User: The target is a BrnT family toxin from Actinomycetes: MGSPADAEFLEIDERNELHITKHGITAAELEQVFENYPVWAPNRRGRTATYLMVGRTFGGRPVIAAVFYDEMRRVVRPISVRECTQAEINKWL

The starting nanobody, numbered sequentially, is: QVQLQESGGGLVQAGGSLRLSCKASGILVESYIMTWYRQAPGKERELVALIYTDGSTYTVDSVKGRFTISRDNVQNTVYLEMNNLKPEDTAVYYCNALNDDTFDGYWGQGTQVTVSS

The predicted pose of the binder on its target:
Amino acid sequence: MGSPADAEFLEIDERNELHITKHGITAAELEQVFENYPVWAPNRRGRTATYLMVGRTFGGRPVIAAVFYDEMRRVVRPISVRECTQAEINKWL
Amino acid sequence: QVQLQESGGGLVQAGGSLRLSCKASGILVESYIMTWYRQAPGKERELVALIYTDGSTYTVDSVKGRFTISRDNVQNTVYLEMNNLKPEDTAVYYCNALNDDTFDGYWGQGTQVTVSS
């Protein structure tokens, strides 16, 4: 059984980039979060089909993303991304 | 209460077609990221296709060109049109709704698709 912490790549392409950046997080910033030792947690209300990736950019910006993990390819595909709320900062970071 | 109810599954010969439906109540399908997942026996649940709130779609490579996700906002229903079905498409198909802001998720109970050779 694989974990998204084992992922090799964050998959951002033409089909998801506009959607994941519409809340003001750039693709580059999301790559930084992926590389900056994020917290991985199951999305408890989603019965673990999605995961949460929670972390900070290198500049300290707190980010939370709902992601799909493709275990076979070891790829994390972000579905939705935004800045953390204060409650989420307190809980995860 | 949020409820998602899948229908349209069944037994079909390879090369055939099915259309799955996911009728929602308690939410508006246009306000959620709506996704079809599938799970074959002994395998992990995998993403098949999704439709964003603005209507744009994503379909995984293994079914691209064969499966199409769509949405009818009046009927509050999401569809998965499946063409040129193959035995490896055999799985339980689940509808999922994801809130883009809260990341709350809701699941249906699933509908079985069986593709015979």
């Amino acid at each position: 059984m694989g974990s998204p912490a084992d992922a090799e790549f964050l998959e951002i392409d033409e089909r998801n980039e506009l959607h994941i950046t519409k809340h003001g997080i750039t693709a580059a910033e999301l790559e930084q979060v992926f590389e900056n030792y994020p917290v991985w947690a199951p999305n408890r209300r989603g019965r673990t089909a999605t995961y949460l990736m929670v972390g900070r950019t290198f500049g300290g910006r707190p980010v939370i993303a709902a992601v799909f993990y493709d275990e076979m390819r070891r790829v994390v595909r972000p579905i939705s991304v935004r800045e953390c709320t204060q409650a989420e900062i307190n809980k995860w970071l | 209460q949020v409820q998602l109810q899948e229908s349209g599954g069944g037994l079909v010969q390879a090369g055939g077609s099915l259309r799955l439906s996911c009728k929602a109540s308690g939410i508006l399908v246009e306000s959620y990221i709506m996704t079809w997942y599938r799970q074959a026996p002994g395998k992990e649940r995998e993403l098949v296709a999704l439709i964003y709130t603005d209507g744009s779609t994503y379909t995984v490579d293994s079914v691209k060109g064969r499966f199409t996700i769509s949405r009818d906002n009046v009927q509050n229903t999401v569809y998965l049109e499946m063409n040129n079905l193959k035995p490896e498409d055999t799985a339980v198909y689940y509808c999922n709704a994801l809130n883009d802001d809260t990341f709350d998720g809701y699941w249906g109970q699933g509908t079985q698709v069986t593709v015979s050779s």

Where do they meet?

Expert: The binder's CDR3 lies against the target's strands, with Phe103 on target Leu52, Ile64, Ala65, Ala66 and Ser80. CDR2 faces target Arg15, His19 and Arg77. All structures and binding effects here come from computation, not experiment.

User: Would swapping the starting design for p.Phe103Trp/p.Asp104Glu improve predicted binding?

Expert: No, a setback. Trp103 keeps the old contacts, reaches target Arg82 and hydrogen-bonds to Ser80, while Glu104 only grazes target Arg45, where aspartate packed. Extra contacts need not mean a better fit.

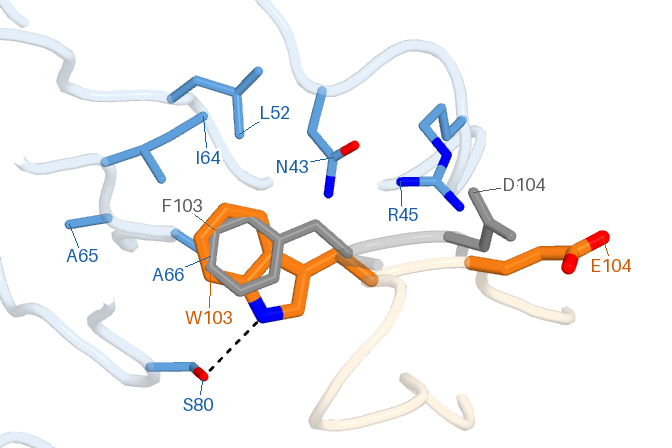
p.Phe103Trp/p.Asp104Glu near target Arg45, Leu52 and Ile64, with old side chains gray, new ones orange and target residues blue. In every panel, a dashed line is a polar contact in that particular model; the text counts only contacts that most of the models share.

User: Compare p.Ile33Leu/p.Tyr58Asn with the running best: which is predicted to bind more tightly?

Expert: The running best, by far. Leu33 still packs against target Ile79. Asn58 hydrogen-bonds to target Arg77 and the Arg15 backbone, perhaps a poor trade for a ring lying against both arginines.

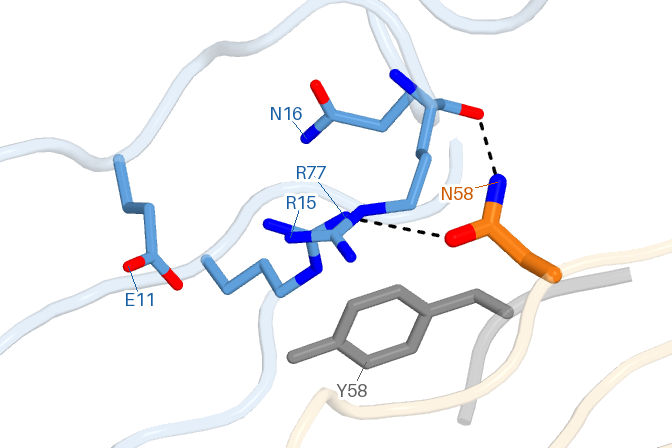
p.Tyr58Asn with target Arg15, Asn16 and Arg77.

User: Is p.Asp54Tyr/p.Thr57Asp neutral for predicted binding?

Expert: No, it's detrimental. Tyr54 gains packing on target His19 and Lys22, and position 57 stays peripheral. Binder Ser56 loses its hydrogen bond to His19, which may matter even though binder Asp100 gains one.

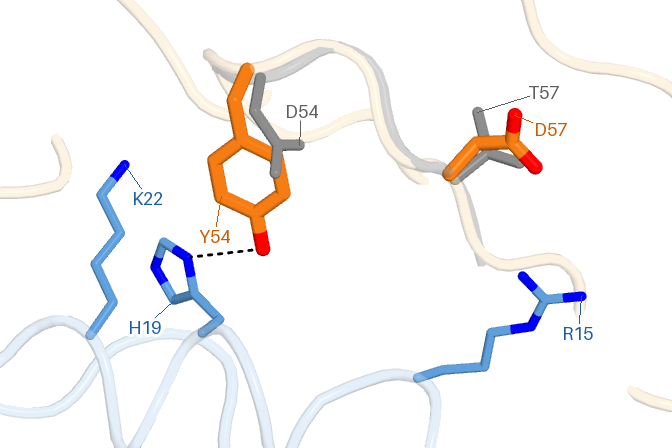
p.Asp54Tyr/p.Thr57Asp with target Arg15, His19 and Lys22.

User: Would p.Asp100Asn/p.Phe103Arg improve on the running best?

Expert: No, a large predicted setback, and the binder cannot be placed reliably. Asp100 had a salt bridge to target Lys22, and Phe103 covered a hydrophobic patch. Removing the first charge or burying a new one could each be costly.

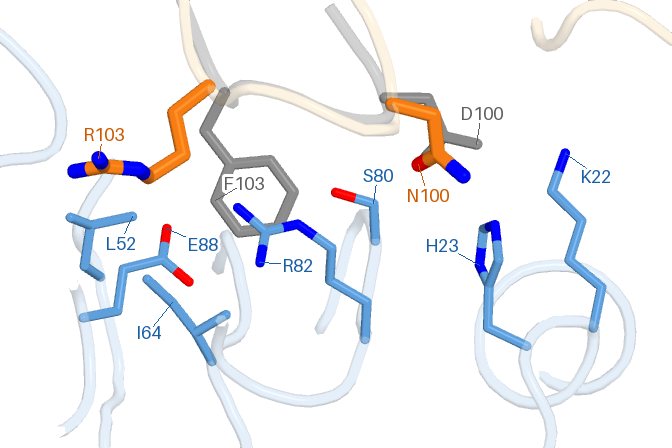
p.Asp100Asn/p.Phe103Arg with target Lys22, Leu52 and Ile64.

User: Which binds more tightly, p.Leu50Glu/p.Ser56Tyr or the running best?

Expert: The running best, by a wide predicted margin. Glu50 forms a salt bridge with target Arg77, but puts charge where leucine brushed hydrophobic Ile79. Tyr56 abandons the hydrogen bond to target His19 and leans on Arg15. Either may outweigh the new bridge.

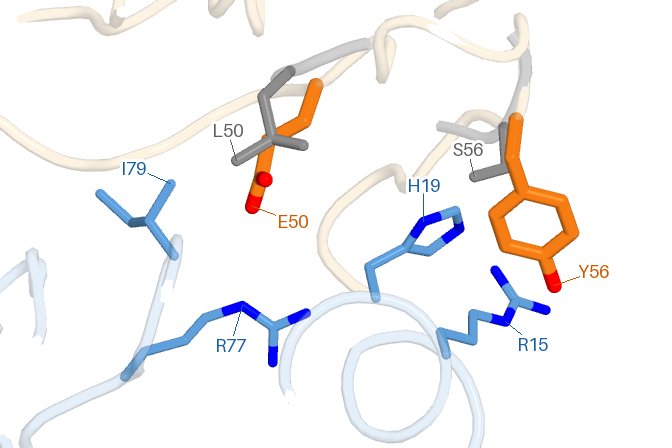
p.Leu50Glu/p.Ser56Tyr with target Arg15, His19, Arg77 and Ile79.

User: Is p.Thr102Asp/p.Tyr106Ile a neutral change?

Expert: No, it's predicted to hurt. Thr102 only skimmed target Arg82, and neither new residue makes a lasting contact. The effect may be indirect: binder Trp107 loses packing on target Arg47 and Ala49, and binder Asp100 its backbone bond to Ser80.

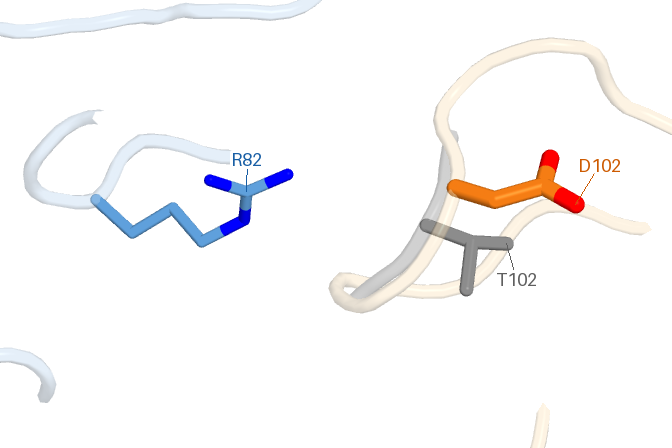
p.Thr102Asp with target Arg82.

User: Would switching to p.Thr53Val/p.Asp101Asn help?

Expert: No, it's predicted to be a lateral change, so the starting design stays. Position 53 loses only a faint touch on target Lys22. Position 101 holds target Arg82 through a backbone hydrogen bond, which needs no side-chain charge.

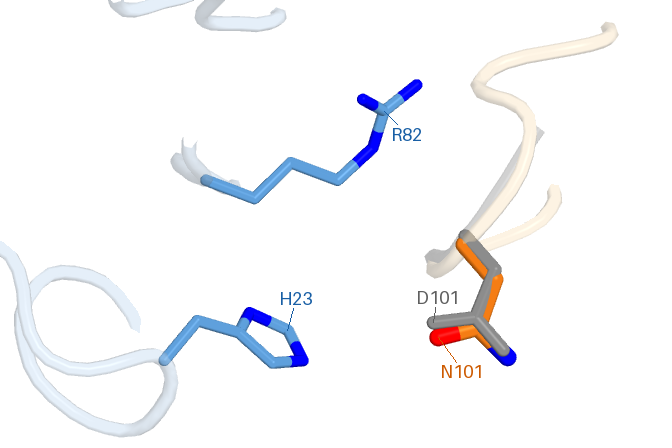
p.Asp101Asn with target His23 and Arg82.

User: Compare p.Leu50Phe/p.Asp104Ser with the running best: which holds tighter?

Expert: The running best is predicted to, by far. Phe50 packs against target Ile79, while Ser104 largely leaves target Arg45. Binder Tyr37 and Tyr58 lose packing on target Phe68 and Arg15 respectively, so the larger ring may displace its neighbors.

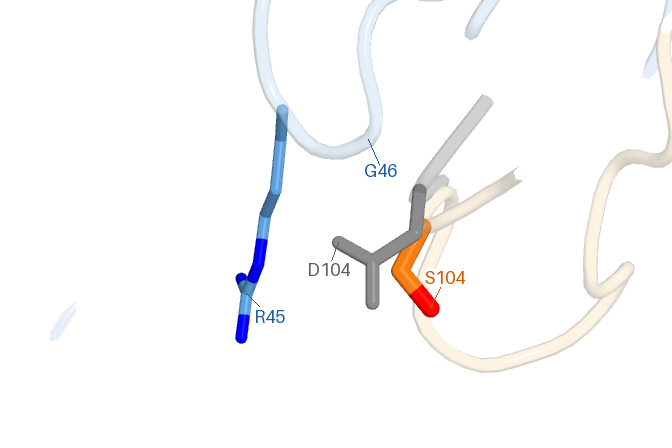
p.Asp104Ser with target Arg45 and Gly46.

User: Is p.Asp101Ser/p.Gly105Asp neutral for binding?

Expert: No, it's predicted to be beneficial and becomes the running best. Ser101 keeps the backbone bond to target Arg82. Where glycine only brushed target Arg45, Asp105 hydrogen-bonds to Asn43 and holds Arg44 by a backbone bond and a salt bridge. An acid plausibly suits this arginine-rich loop, though the mutations are not tested separately.

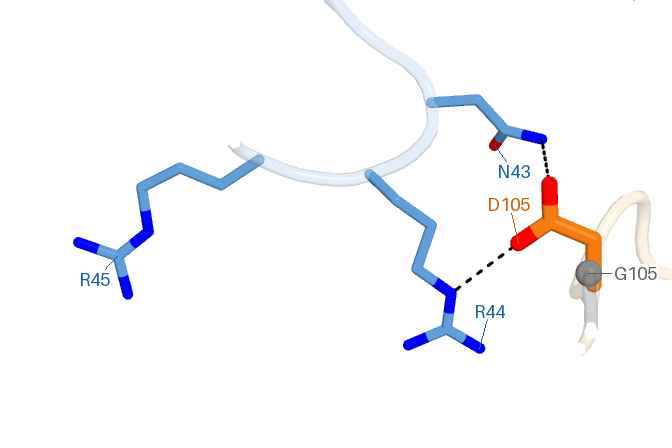
p.Gly105Asp with target Asn43, Arg44 and Arg45.

User: Would adding p.Asp54Gly/p.Tyr58Phe improve the running best?

Expert: No, a predicted setback. Phe58 preserves the packing on target Arg15 and Arg77. Gly54 gives up a light touch on target His19, and binder Ser56 loses its bond there, possibly because glycine loosens the loop.

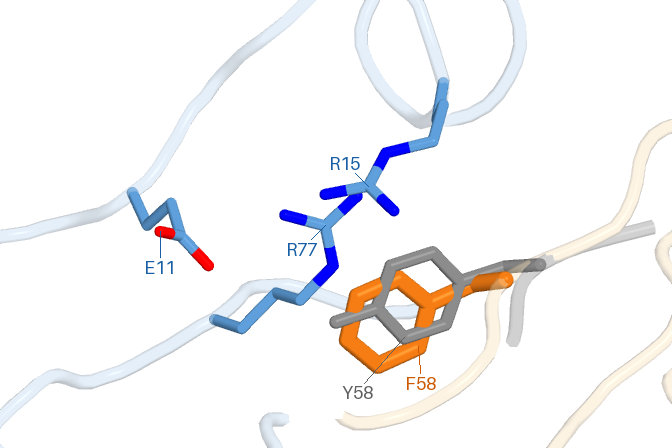
p.Tyr58Phe with target Glu11, Arg15 and Arg77.

User: Which binds more tightly, p.Tyr58His/p.Asp105Ser or the running best?

Expert: The running best, according to the prediction. His58 hydrogen-bonds to target Arg77 but no longer covers Arg15. Ser105 loses aspartate's bonds to target Asn43 and Arg44, salt bridge included. Both losses could contribute.

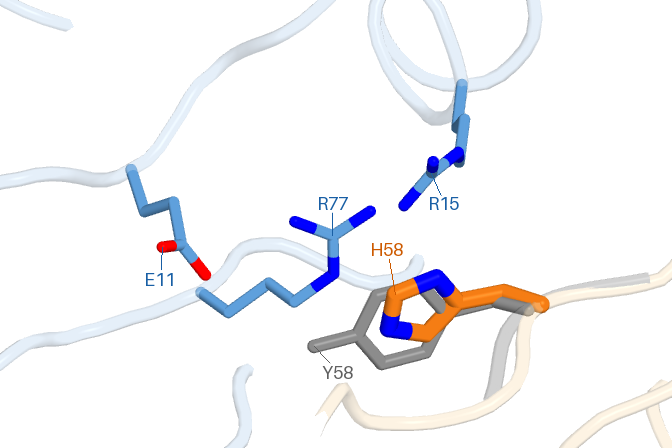
p.Tyr58His with target Glu11, Arg15 and Arg77.

User: Is p.Tyr52Gln/p.Phe103Tyr neutral?

Expert: No, it's detrimental to modelled binding. Gln52 hydrogen-bonds to target His19, but loses tyrosine's contacts with Ile79, and binder Ser56 loses its His19 bond. Tyr103 adds hydrogen bonds to target Ser80 and Val81, which may not repay burying a hydroxyl.

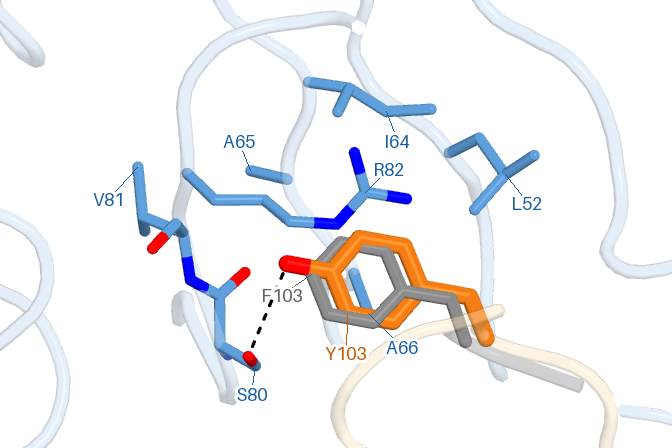
p.Phe103Tyr with target Leu52, Ile64, Ser80 and Val81.

User: Would p.Ser56Ala/p.Ser101Asp/p.Thr102Ile be an upgrade?

Expert: No, predicted binding falls. Positions 101 and 102 meet target Arg82 as before. Ala56 has no hydroxyl to bond with target His19, making it the likeliest cause.

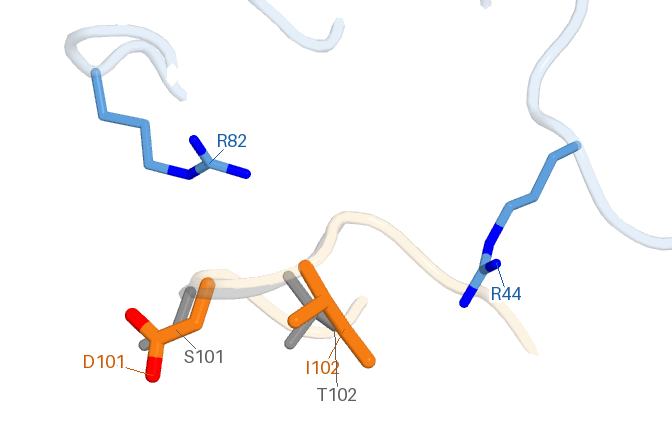
p.Ser101Asp/p.Thr102Ile with target Arg44 and Arg82.

User: Compare p.Ser56Leu/p.Tyr58Gln with the running best: which binds better?

Expert: The running best is expected to. Leu56 packs against target His19 without the hydrogen bond. Gln58 bonds to target Arg77 and the Arg15 backbone, much as asparagine did, again suggesting that an amide cannot replace the ring.

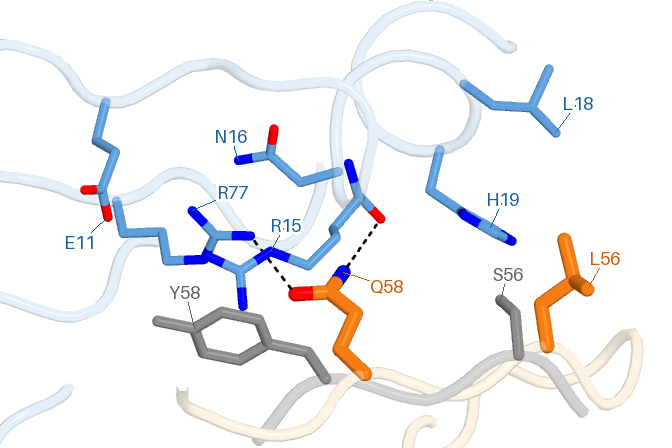
p.Ser56Leu/p.Tyr58Gln with target Arg15, Asn16, His19 and Arg77.

User: Is p.Ser56Asp/p.Tyr58Phe/p.Phe103Leu neutral?

Expert: No, it's a predicted gain, and all three carry forward. Asp56 keeps the hydrogen bond to target His19 and adds packing, while Phe58 still covers both arginines. Leu103 retains target Leu52, Ile64, Ala65 and Ala66 with less bulk, perhaps letting binder Leu98 settle onto target Ala66 and Ile79. No single mutation can be credited.

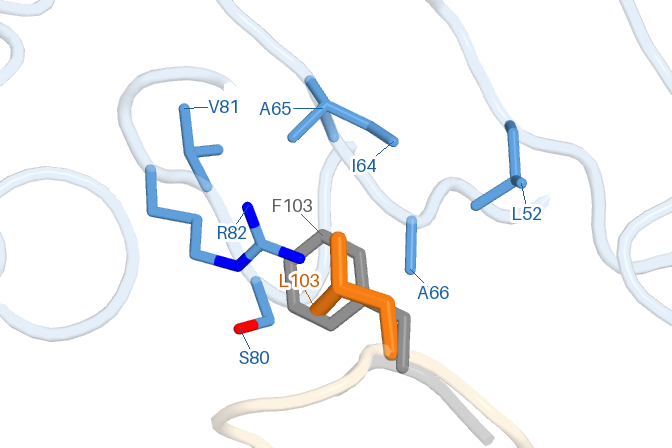
p.Phe103Leu with target Leu52, Ile64, Ala65 and Ala66.

User: Would swapping the running best for p.Glu30Arg/p.Asp104Leu improve our hit?

Expert: Yes, a predicted improvement, and both are kept. Position 30 has no stable target contact either way, and Leu104, like the aspartate, only skims the target's Asn43 loop. Nearby, binder Asp105 gains a backbone bond to Asn43 and binder Tyr106 packs against target Arg44, but the mutated residues' own contacts don't explain the gain.

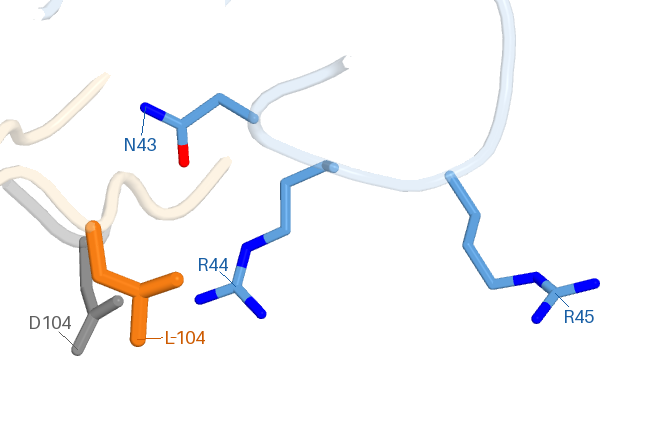
p.Asp104Leu with target Asn43, Arg44 and Arg45.

User: Which design is best overall?

Expert: That one, p.Glu30Arg/p.Ser56Asp/p.Tyr58Phe/p.Asp101Ser/p.Phe103Leu/p.Asp104Leu/p.Gly105Asp. It is predicted to bind far better than the start, with a confidently modelled interface.

Its sequence is: QVQLQESGGGLVQAGGSLRLSCKASGILVRSYIMTWYRQAPGKERELVALIYTDGDTFTVDSVKGRFTISRDNVQNTVYLEMNNLKPEDTAVYYCNALNDSTLLDYWGQGTQVTVSS

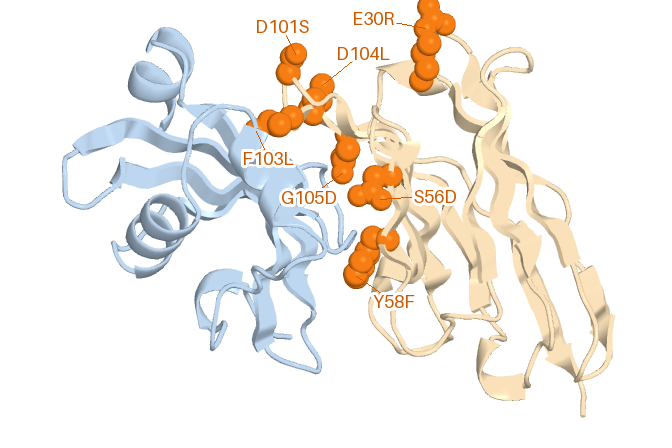
The final complex, target pale blue and binder pale orange, with side chains that differ from the start as orange spheres.

User: What does this target want from a binder?

Expert: In CDR3, the predictions favor leucine or phenylalanine at 103 on the target's hydrophobic patch around Ile64 and Ala66, and aspartate at 100 facing target Lys22. They also favor aspartate at 105 against the target's Asn43–Arg44 loop, where the final model keeps hydrogen bonds but not the salt bridge. Position 101 works through its backbone.

In CDR2, they favor a small hydrogen-bonding residue at 56 for target His19, and tyrosine or phenylalanine at 58 across target Arg15 and Arg77.

Since mutations come in groups, the warnings are inferences: avoid larger or more polar residues at 103, charge or bulk at 50, amides or histidine at 58, and changes that break the bond between binder position 56 and target His19.